# An antibody Fv against bacterial MsrA

On bacterial peptide methionine sulfoxide reductase MsrA, this antibody Fv covers a surface of helices and loops. The helices present aromatic side chains and lysines, while the loops mix acidic and nonpolar residues.

Target sequence: MIKTIYLAGGCFWGVQHYFDQFDGILKTIVGYANGKTQNPEYKDVKAGLTGHAETLEIQYDDKTISLSKILDLYFDIIDPVSVNQQGEDIGISYRTGIYYVEKTDLETIQSKYNEIQKKYDSPLAVEVEPMKNFFNAEEYHQKYLDKNPGAYCHIPASKFKKGL

Starting design: VH: EVQLVQSGAEVKKPGSSVKVSCKASGGSLNDFAISWVRQAPGQGLEWMGGIMSIFGMTNYAQKFQGRVTITADESTSTAYMELSSLRSEDTAVYYCARGLDVKYYGVFSWGQGTLVTVSS VL: NFMLTQPHSVSESPGKTVTISCTRSSGDIKYFDIYWYQQRPGSAPTTVIYRNNERPSGVPDRFSGSIDSSSNSASLTISGLKTEDEADYYCQSADGILDIGVFGGGTKLTVL

Computed backbone of the complex, before any changes:
Amino acid sequence: MIKTIYLAGGCFWGVQHYFDQFDGILKTIVGYANGKTQNPEYKDVKAGLTGHAETLEIQYDDKTISLSKILDLYFDIIDPVSVNQQGEDIGISYRTGIYYVEKTDLETIQSKYNEIQKKYDSPLAVEVEPMKNFFNAEEYHQKYLDKNPGAYCHIPASKFKKGL
Amino acid sequence: EVQLVQSGAEVKKPGSSVKVSCKASGGSLNDFAISWVRQAPGQGLEWMGGIMSIFGMTNYAQKFQGRVTITADESTSTAYMELSSLRSEDTAVYYCARGLDVKYYGVFSWGQGTLVTVSS
Amino acid sequence: NFMLTQPHSVSESPGKTVTISCTRSSGDIKYFDIYWYQQRPGSAPTTVIYRNNERPSGVPDRFSGSIDSSSNSASLTISGLKTEDEADYYCQSADGILDIGVFGGGTKLTVL
């Protein structure tokens, strides 16, 4: 079955490039999620004026890759105790979050969250919320690291070219 | 390789403005962020502000907020820094500098510098 | 706001190794890329280290950069010192759009 999950993990250029490498990931879109305004633009989101998080929309085939595996991969590339910051990127638009579409996914999300929490003395900063709104980012943001292979990526090079 | 070439030295009176240009050759201003950094005689490097031209975004150090204006003209691949209400302590070499990508101000390469002298 | 603190001066003999420190006053340094610049008298700066430990083309491998999270500091290390290495050295932290570029105060390296 084709399912959708939304992941905020800091700069969405790196997050998209990372998830695009895995079998079962059918389509990804970078955008702005769970903010307070309509039709936000990058500059206003980055300035913290809209309340949105930089977010990856993931469509996946649950027969090829499970949500639990997607969440393992997600937690492998974020600092889950960092508040409003991933790498050099600071601001509410760079907060971490798991935004679900179907309430039935919440059991899997909560189980993974609790597993990861055992590894940290501080509370996880990853929010778990229903998807409230999502707006596609501008076309030049889509597949940015595919289009600009020499550009900066905060995710270590060792995390790329992984199979399932 | 991108090279940054700045406009020539200037002598200005107190209270006037100066506009320094920085032409990027071998690349587009949309490919990297540009910083403006100054150095007064015998002093260290001081970041003034920068521009992320692909996003139309500018940032200014608080010390210069309200006196500095940074702009870019993509058609000529030229960035500009204008400093207004000049004082004698604004006498410095002004550098443009480019980053490795579109949204980070860490410097990969430097312009040759532009001496601005403010004297009565 | 944060500060980057460097020693005012360091000196060492040709052929030896020198280390120049750059200490960040707040925020964990491991999250922020550090850049190092060399400036000879009368010249524009040049980048010798970017992104903590990378060298631009043409910079000798005797220049190296490192990060130490326990002291919240970065270091520029120059081995096999040559008289041509005599210069001012600046660190910079690149912190994203809300944290503007901040330079250290500079370190004068004397090679005697």

All structures and outcomes here come from computational prediction, and none is measured. Binder residues are labelled heavy or light, and numbering runs sequentially along each chain. Each design is compared with the baseline, the best design so far.

## The CDR-H3 and CDR-L3 loops

What happens on changing heavy Lys103 to Ala, in CDR-H3?

Prediction: The modelled interface deteriorates sharply. The lysine rests against target Trp13, though near the like charge of target Lys46. With alanine the binder cannot be placed reliably, suggesting that the long side chain is worth more than any repulsion costs.

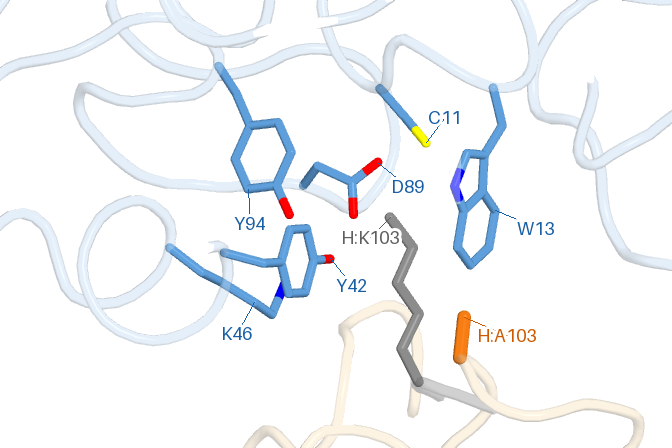
Heavy Lys103 to Ala, overlaid on the earlier pose, with the old side chain gray, the new one orange and target Cys11, Trp13, Tyr42, Lys46, Asp89 and Tyr94 blue. Here and below, any dashes link polar atoms that lie close in one sampled model; the text goes by what most predictions agree on, which may be fewer bonds.

How does light Ile97 to Ala, in CDR-L3, fare?

Prediction: The edit is computed to be favorable and joins the baseline. Isoleucine has no consistent target contact, whereas alanine sits against target Ile90. The smaller side chain may let the loop settle closer.

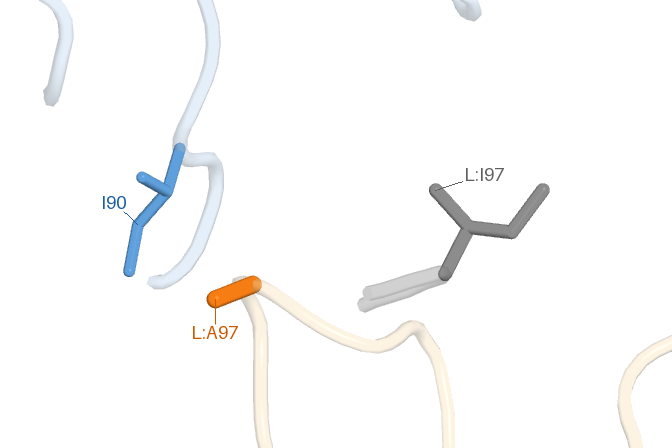
Light Ile97 to Ala beside target Ile90, with the old binder overlaid on the new pose.

What does heavy Lys103 to Leu do?

Prediction: It is predicted to diminish binding greatly. In this baseline, lysine touches target Trp13, hydrogen-bonds to target Tyr42 and Tyr94, and forms a salt bridge with target Glu54. Leucine yields no dependable pose, so hydrocarbon alone seems unable to replace lysine's reach and charged tip.

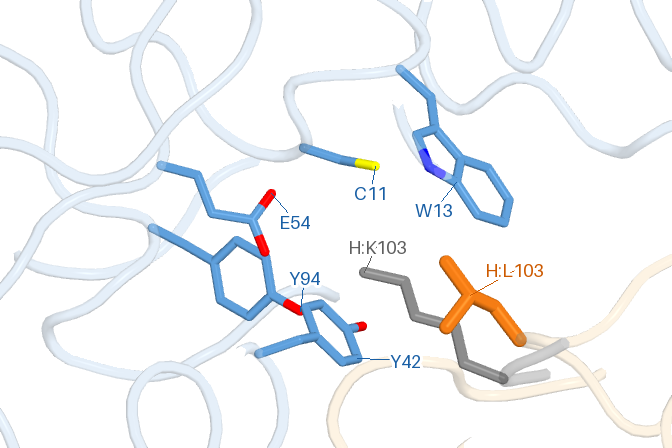
Heavy Lys103 to Leu among target Cys11, Trp13, Tyr42, Glu54 and Tyr94.

What follows from heavy Leu100 to Ser, also in CDR-H3?

Prediction: The modelled interface deteriorates. Leucine lies against target Gly150, while the shorter, polar serine finds no lasting partner, probably giving up useful packing.

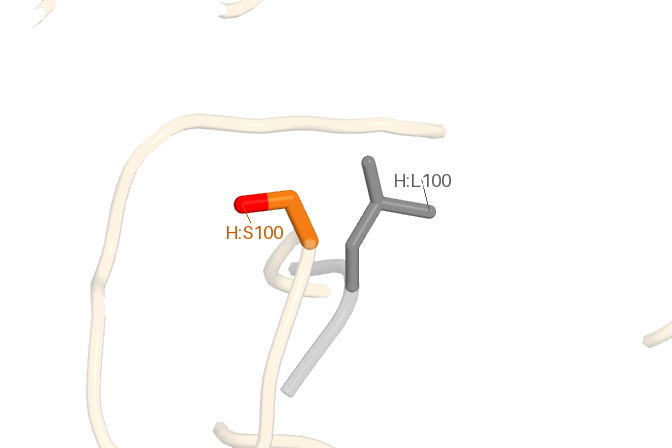
Heavy Leu100 to Ser, with the old binder overlaid on the new pose and no target residue near enough to draw.

How does the interface respond to heavy Tyr104 to Phe, in the same loop?

Prediction: This is computed to be strongly unfavorable. Tyrosine contacts target Trp13, Glu88, Asp89 and Tyr152 and hydrogen-bonds to that aspartate. Phenylalanine holds none of these steadily, which implies that the hydroxyl anchors the ring. Heavy Lys103 also trades target Trp13 and Tyr42 for salt bridges with target Glu88 and Asp89.

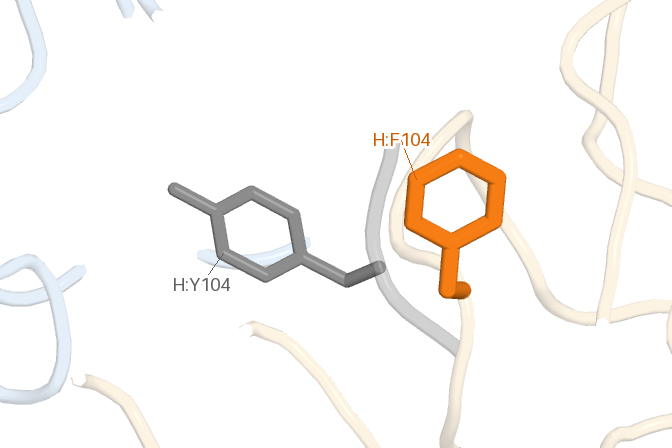
Heavy Tyr104 to Phe, with the old binder overlaid on the new pose and no target residue within drawing range.

## The CDR-L1 and CDR-H2 loops

What is the effect of light Asp33 to Phe, in CDR-L1?

Prediction: The edit is predicted to diminish binding. It removes a like charge near target Glu88, keeps the backbone hydrogen bond to that residue and adds contact with target Tyr152. However, light Tyr31 loses its backbone bond to target Glu88, and heavy Lys103 its bond to target Tyr42. These losses may outweigh the local gain.

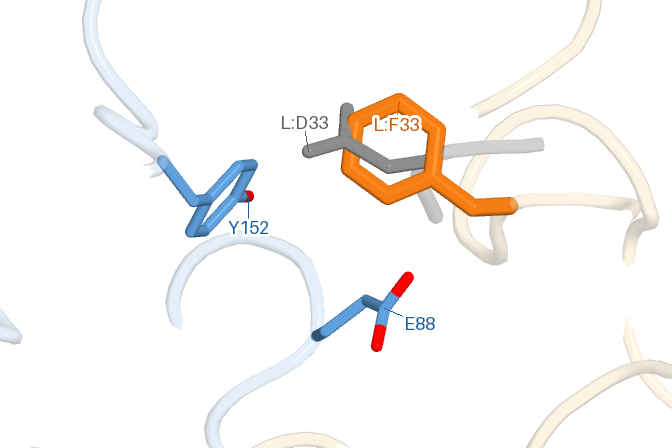
Light Asp33 to Phe with target Glu88 and Tyr152.

What about heavy Phe55 to His, in CDR-H2?

Prediction: The modelled interface deteriorates markedly. Phenylalanine nestles against target Tyr42, Tyr140 and His141. Histidine keeps the tyrosines and hydrogen-bonds to target Tyr140, but loses target His141. Heavy Lys103 also rearranges, dropping its bond to target Tyr42. This aromatic patch appears to prefer a larger, nonpolar ring.

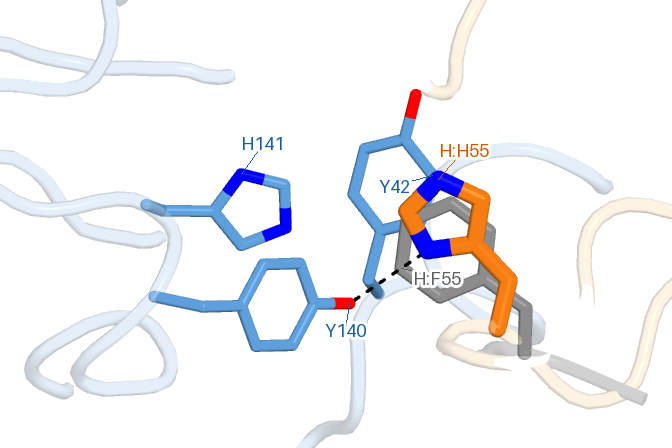
Heavy Phe55 to His with target Tyr42, Tyr140 and His141.

How does nearby heavy Met57 to Ile compare?

Prediction: The modelled interface improves, and this design becomes the baseline. Methionine touches target Lys43 and Lys46, while isoleucine keeps only the former. Meanwhile, the heavy Gly56 backbone gains a hydrogen bond to target Lys43, and light Phe32 gains contact with target Ile90. The stiffer, branched side chain may steady the loop.

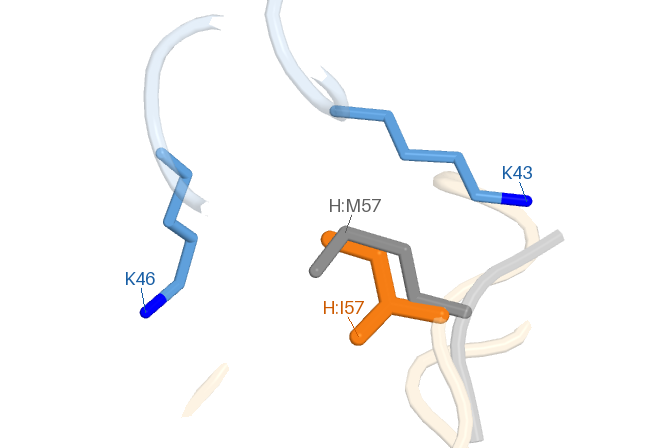
Heavy Met57 to Ile with target Lys43 and Lys46.

## Around the target's acidic loop

What comes of heavy Tyr104 to Asp?

Prediction: The edit is computed to be highly unfavorable. Tyrosine hydrogen-bonds to target Asp89 and lies against it and target Tyr152. Aspartate leaves the pose uncertain, plausibly because it removes the ring and brings negative charge toward an acidic loop.

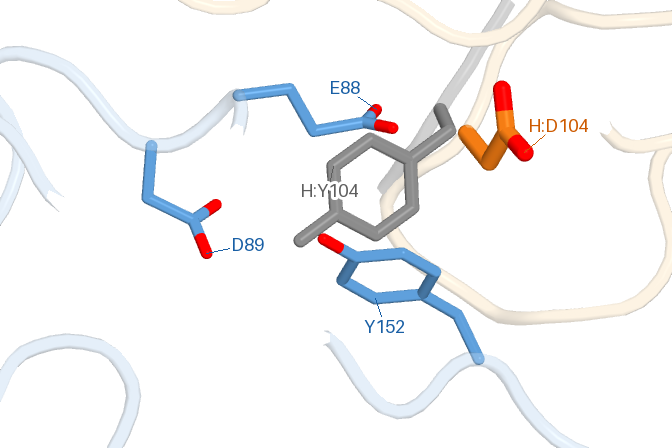
Heavy Tyr104 to Asp with target Glu88, Asp89 and Tyr152.

What does light Gly96 to Val do in CDR-L3?

Prediction: It is predicted to diminish binding substantially. Glycine only grazes target Glu88 and Ile90, whereas valine presses on target Glu88 and Asp89. Heavy Met52 loses target Lys46, and heavy Lys103 swaps its bond to target Tyr42 for a salt bridge with target Asp89. The added bulk may displace neighboring loops.

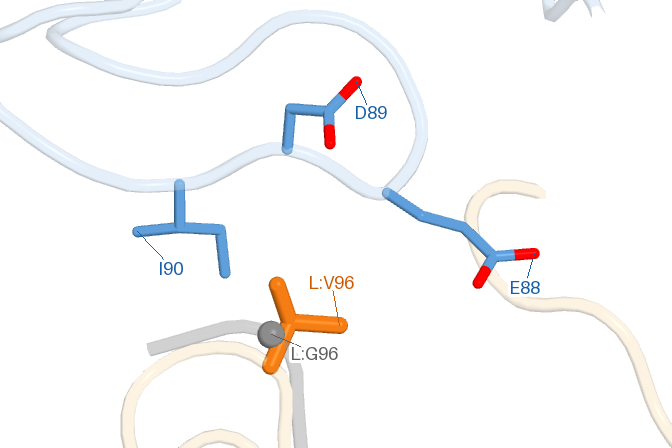
Light Gly96 to Val with target Glu88, Asp89 and Ile90.

How does light Phe32 to Trp fare in CDR-L1?

Prediction: The modelled interface deteriorates severely. Either ring contacts target Glu88 and Ile90, and heavy Lys103 gains a salt bridge with target Asp89. The contacts do not readily explain so large a decline.

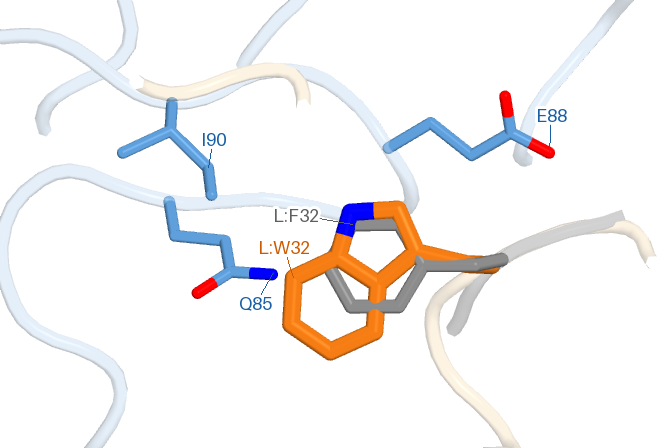
Light Phe32 to Trp with target Gln85, Glu88 and Ile90.

What happens next door, with light Tyr31 to Leu?

Prediction: This edit is computed to be unfavorable. Tyrosine hydrogen-bonds to target Asp79, covers target Gly87 and pairs backbone to backbone with target Glu88. Leucine merely brushes the loop, and heavy Met52 loses target Lys46. Both ring and hydroxyl may help hold this loop.

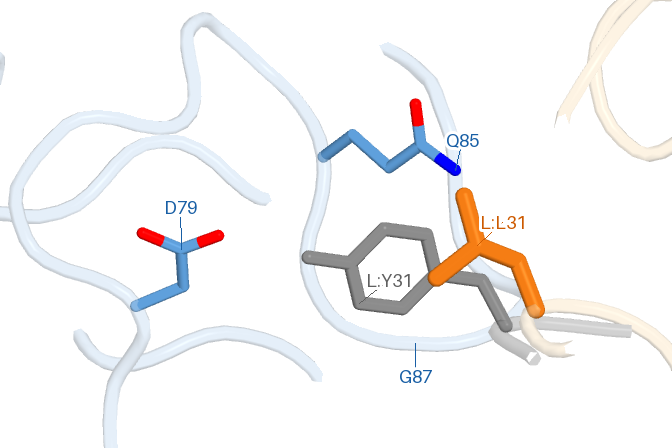
Light Tyr31 to Leu with target Asp79, Gln85 and Gly87.

What is the result of heavy Tyr104 to Leu?

Prediction: The modelled interface deteriorates steeply. Leucine does not maintain tyrosine's contacts with target Asp89 and Tyr152. Heavy Lys103 takes up those partners but leaves target Trp13 and Tyr42, and a new hydrogen bond from heavy Tyr105 to target Glu88 apparently cannot compensate.

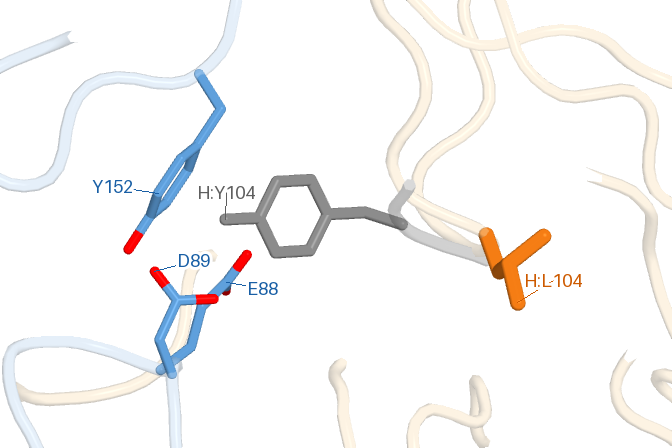
Heavy Tyr104 to Leu with target Glu88, Asp89 and Tyr152.

How does heavy Tyr104 to Phe behave now that the baseline carries heavy Ile57?

Prediction: Again it is predicted to diminish binding greatly. The ring loses its hold on target Asp89 and Tyr152, heavy Asp101 parts from target Tyr152, and heavy Lys103 moves from target Trp13 to Glu88. The hydroxyl seems to matter in both backgrounds.

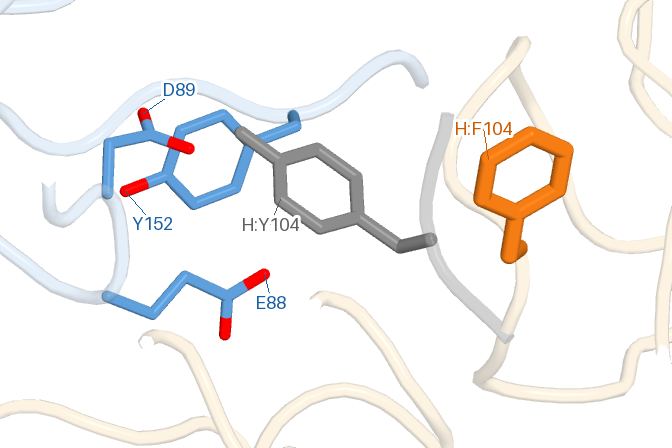
Heavy Tyr104 to Phe with target Glu88, Asp89 and Tyr152.

What follows from light Gly96 to Asp?

Prediction: It is computed to be very unfavorable. Where glycine makes little contact, aspartate forms a salt bridge with target Lys46 but sits near the like charge of target Asp89. Light Asp99 loses its own bridge to that lysine, and heavy Gly56 its bond to target Lys43. Taken with valine, this suggests little room for a side chain.

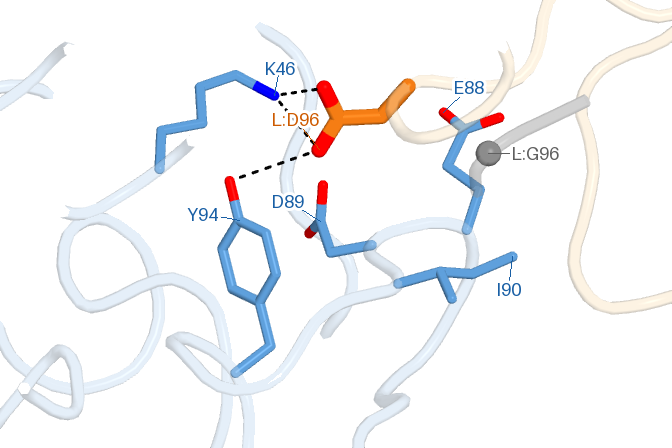
Light Gly96 to Asp among target Lys46, Glu88, Asp89, Ile90 and Tyr94.

What does heavy Tyr104 to Glu do?

Prediction: The modelled interface deteriorates heavily. Tyrosine's contacts with target Asp89 and Tyr152 vanish with no stable replacement, and heavy Asp101 also loses target Tyr152. Glutamate is polar, but probably cannot stand in for a ring that donates a hydrogen bond to an acid.

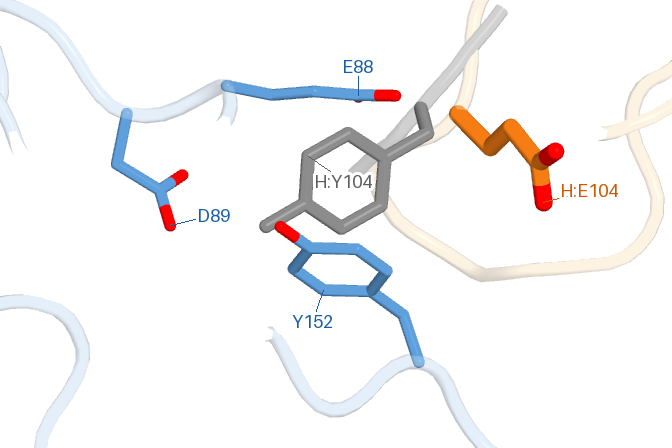
Heavy Tyr104 to Glu with target Glu88, Asp89 and Tyr152.

## The whole interface

The best design combines light Ile97 to Ala with heavy Met57 to Ile. Its modelled interface improves greatly over the start and is predicted with moderate confidence.

Final design: VH: EVQLVQSGAEVKKPGSSVKVSCKASGGSLNDFAISWVRQAPGQGLEWMGGIMSIFGITNYAQKFQGRVTITADESTSTAYMELSSLRSEDTAVYYCARGLDVKYYGVFSWGQGTLVTVSS VL: NFMLTQPHSVSESPGKTVTISCTRSSGDIKYFDIYWYQQRPGSAPTTVIYRNNERPSGVPDRFSGSIDSSSNSASLTISGLKTEDEADYYCQSADGALDIGVFGGGTKLTVL

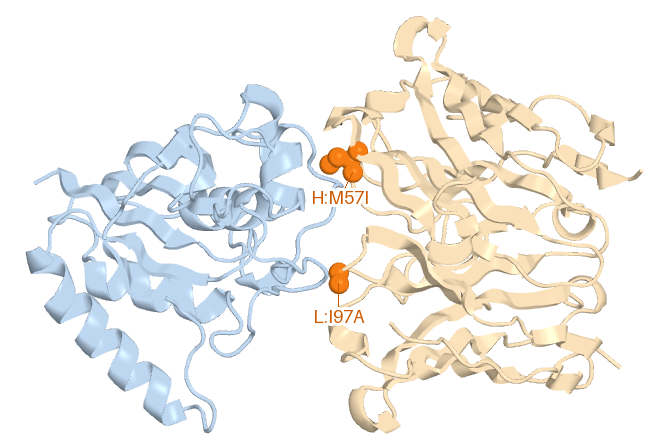
The final complex, with the target pale blue, the binder pale orange and side chains that differ from the start as orange spheres.

The predictions favor an interface built on heavy Lys103, whose long, charged side chain reaches target Trp13, Tyr42 and Tyr94, and heavy Tyr104, whose ring and hydroxyl meet target Tyr152 and Asp89. Heavy Phe55 supplies a nonpolar ring for the target's aromatic patch. Along the acidic loop, they favor light Tyr31, Phe32 and Asp33.

Around this core, the preferred residues are small at light Gly96 and Ala97, and branched and nonpolar at heavy Ile57 and Leu100. The predictions argue against stripping the polar tips from heavy Lys103 or Tyr104, adding acids near target Asp89, or enlarging light positions 32, 33 and 96. A new hydrogen bond or salt bridge is best judged alongside the contacts lost elsewhere.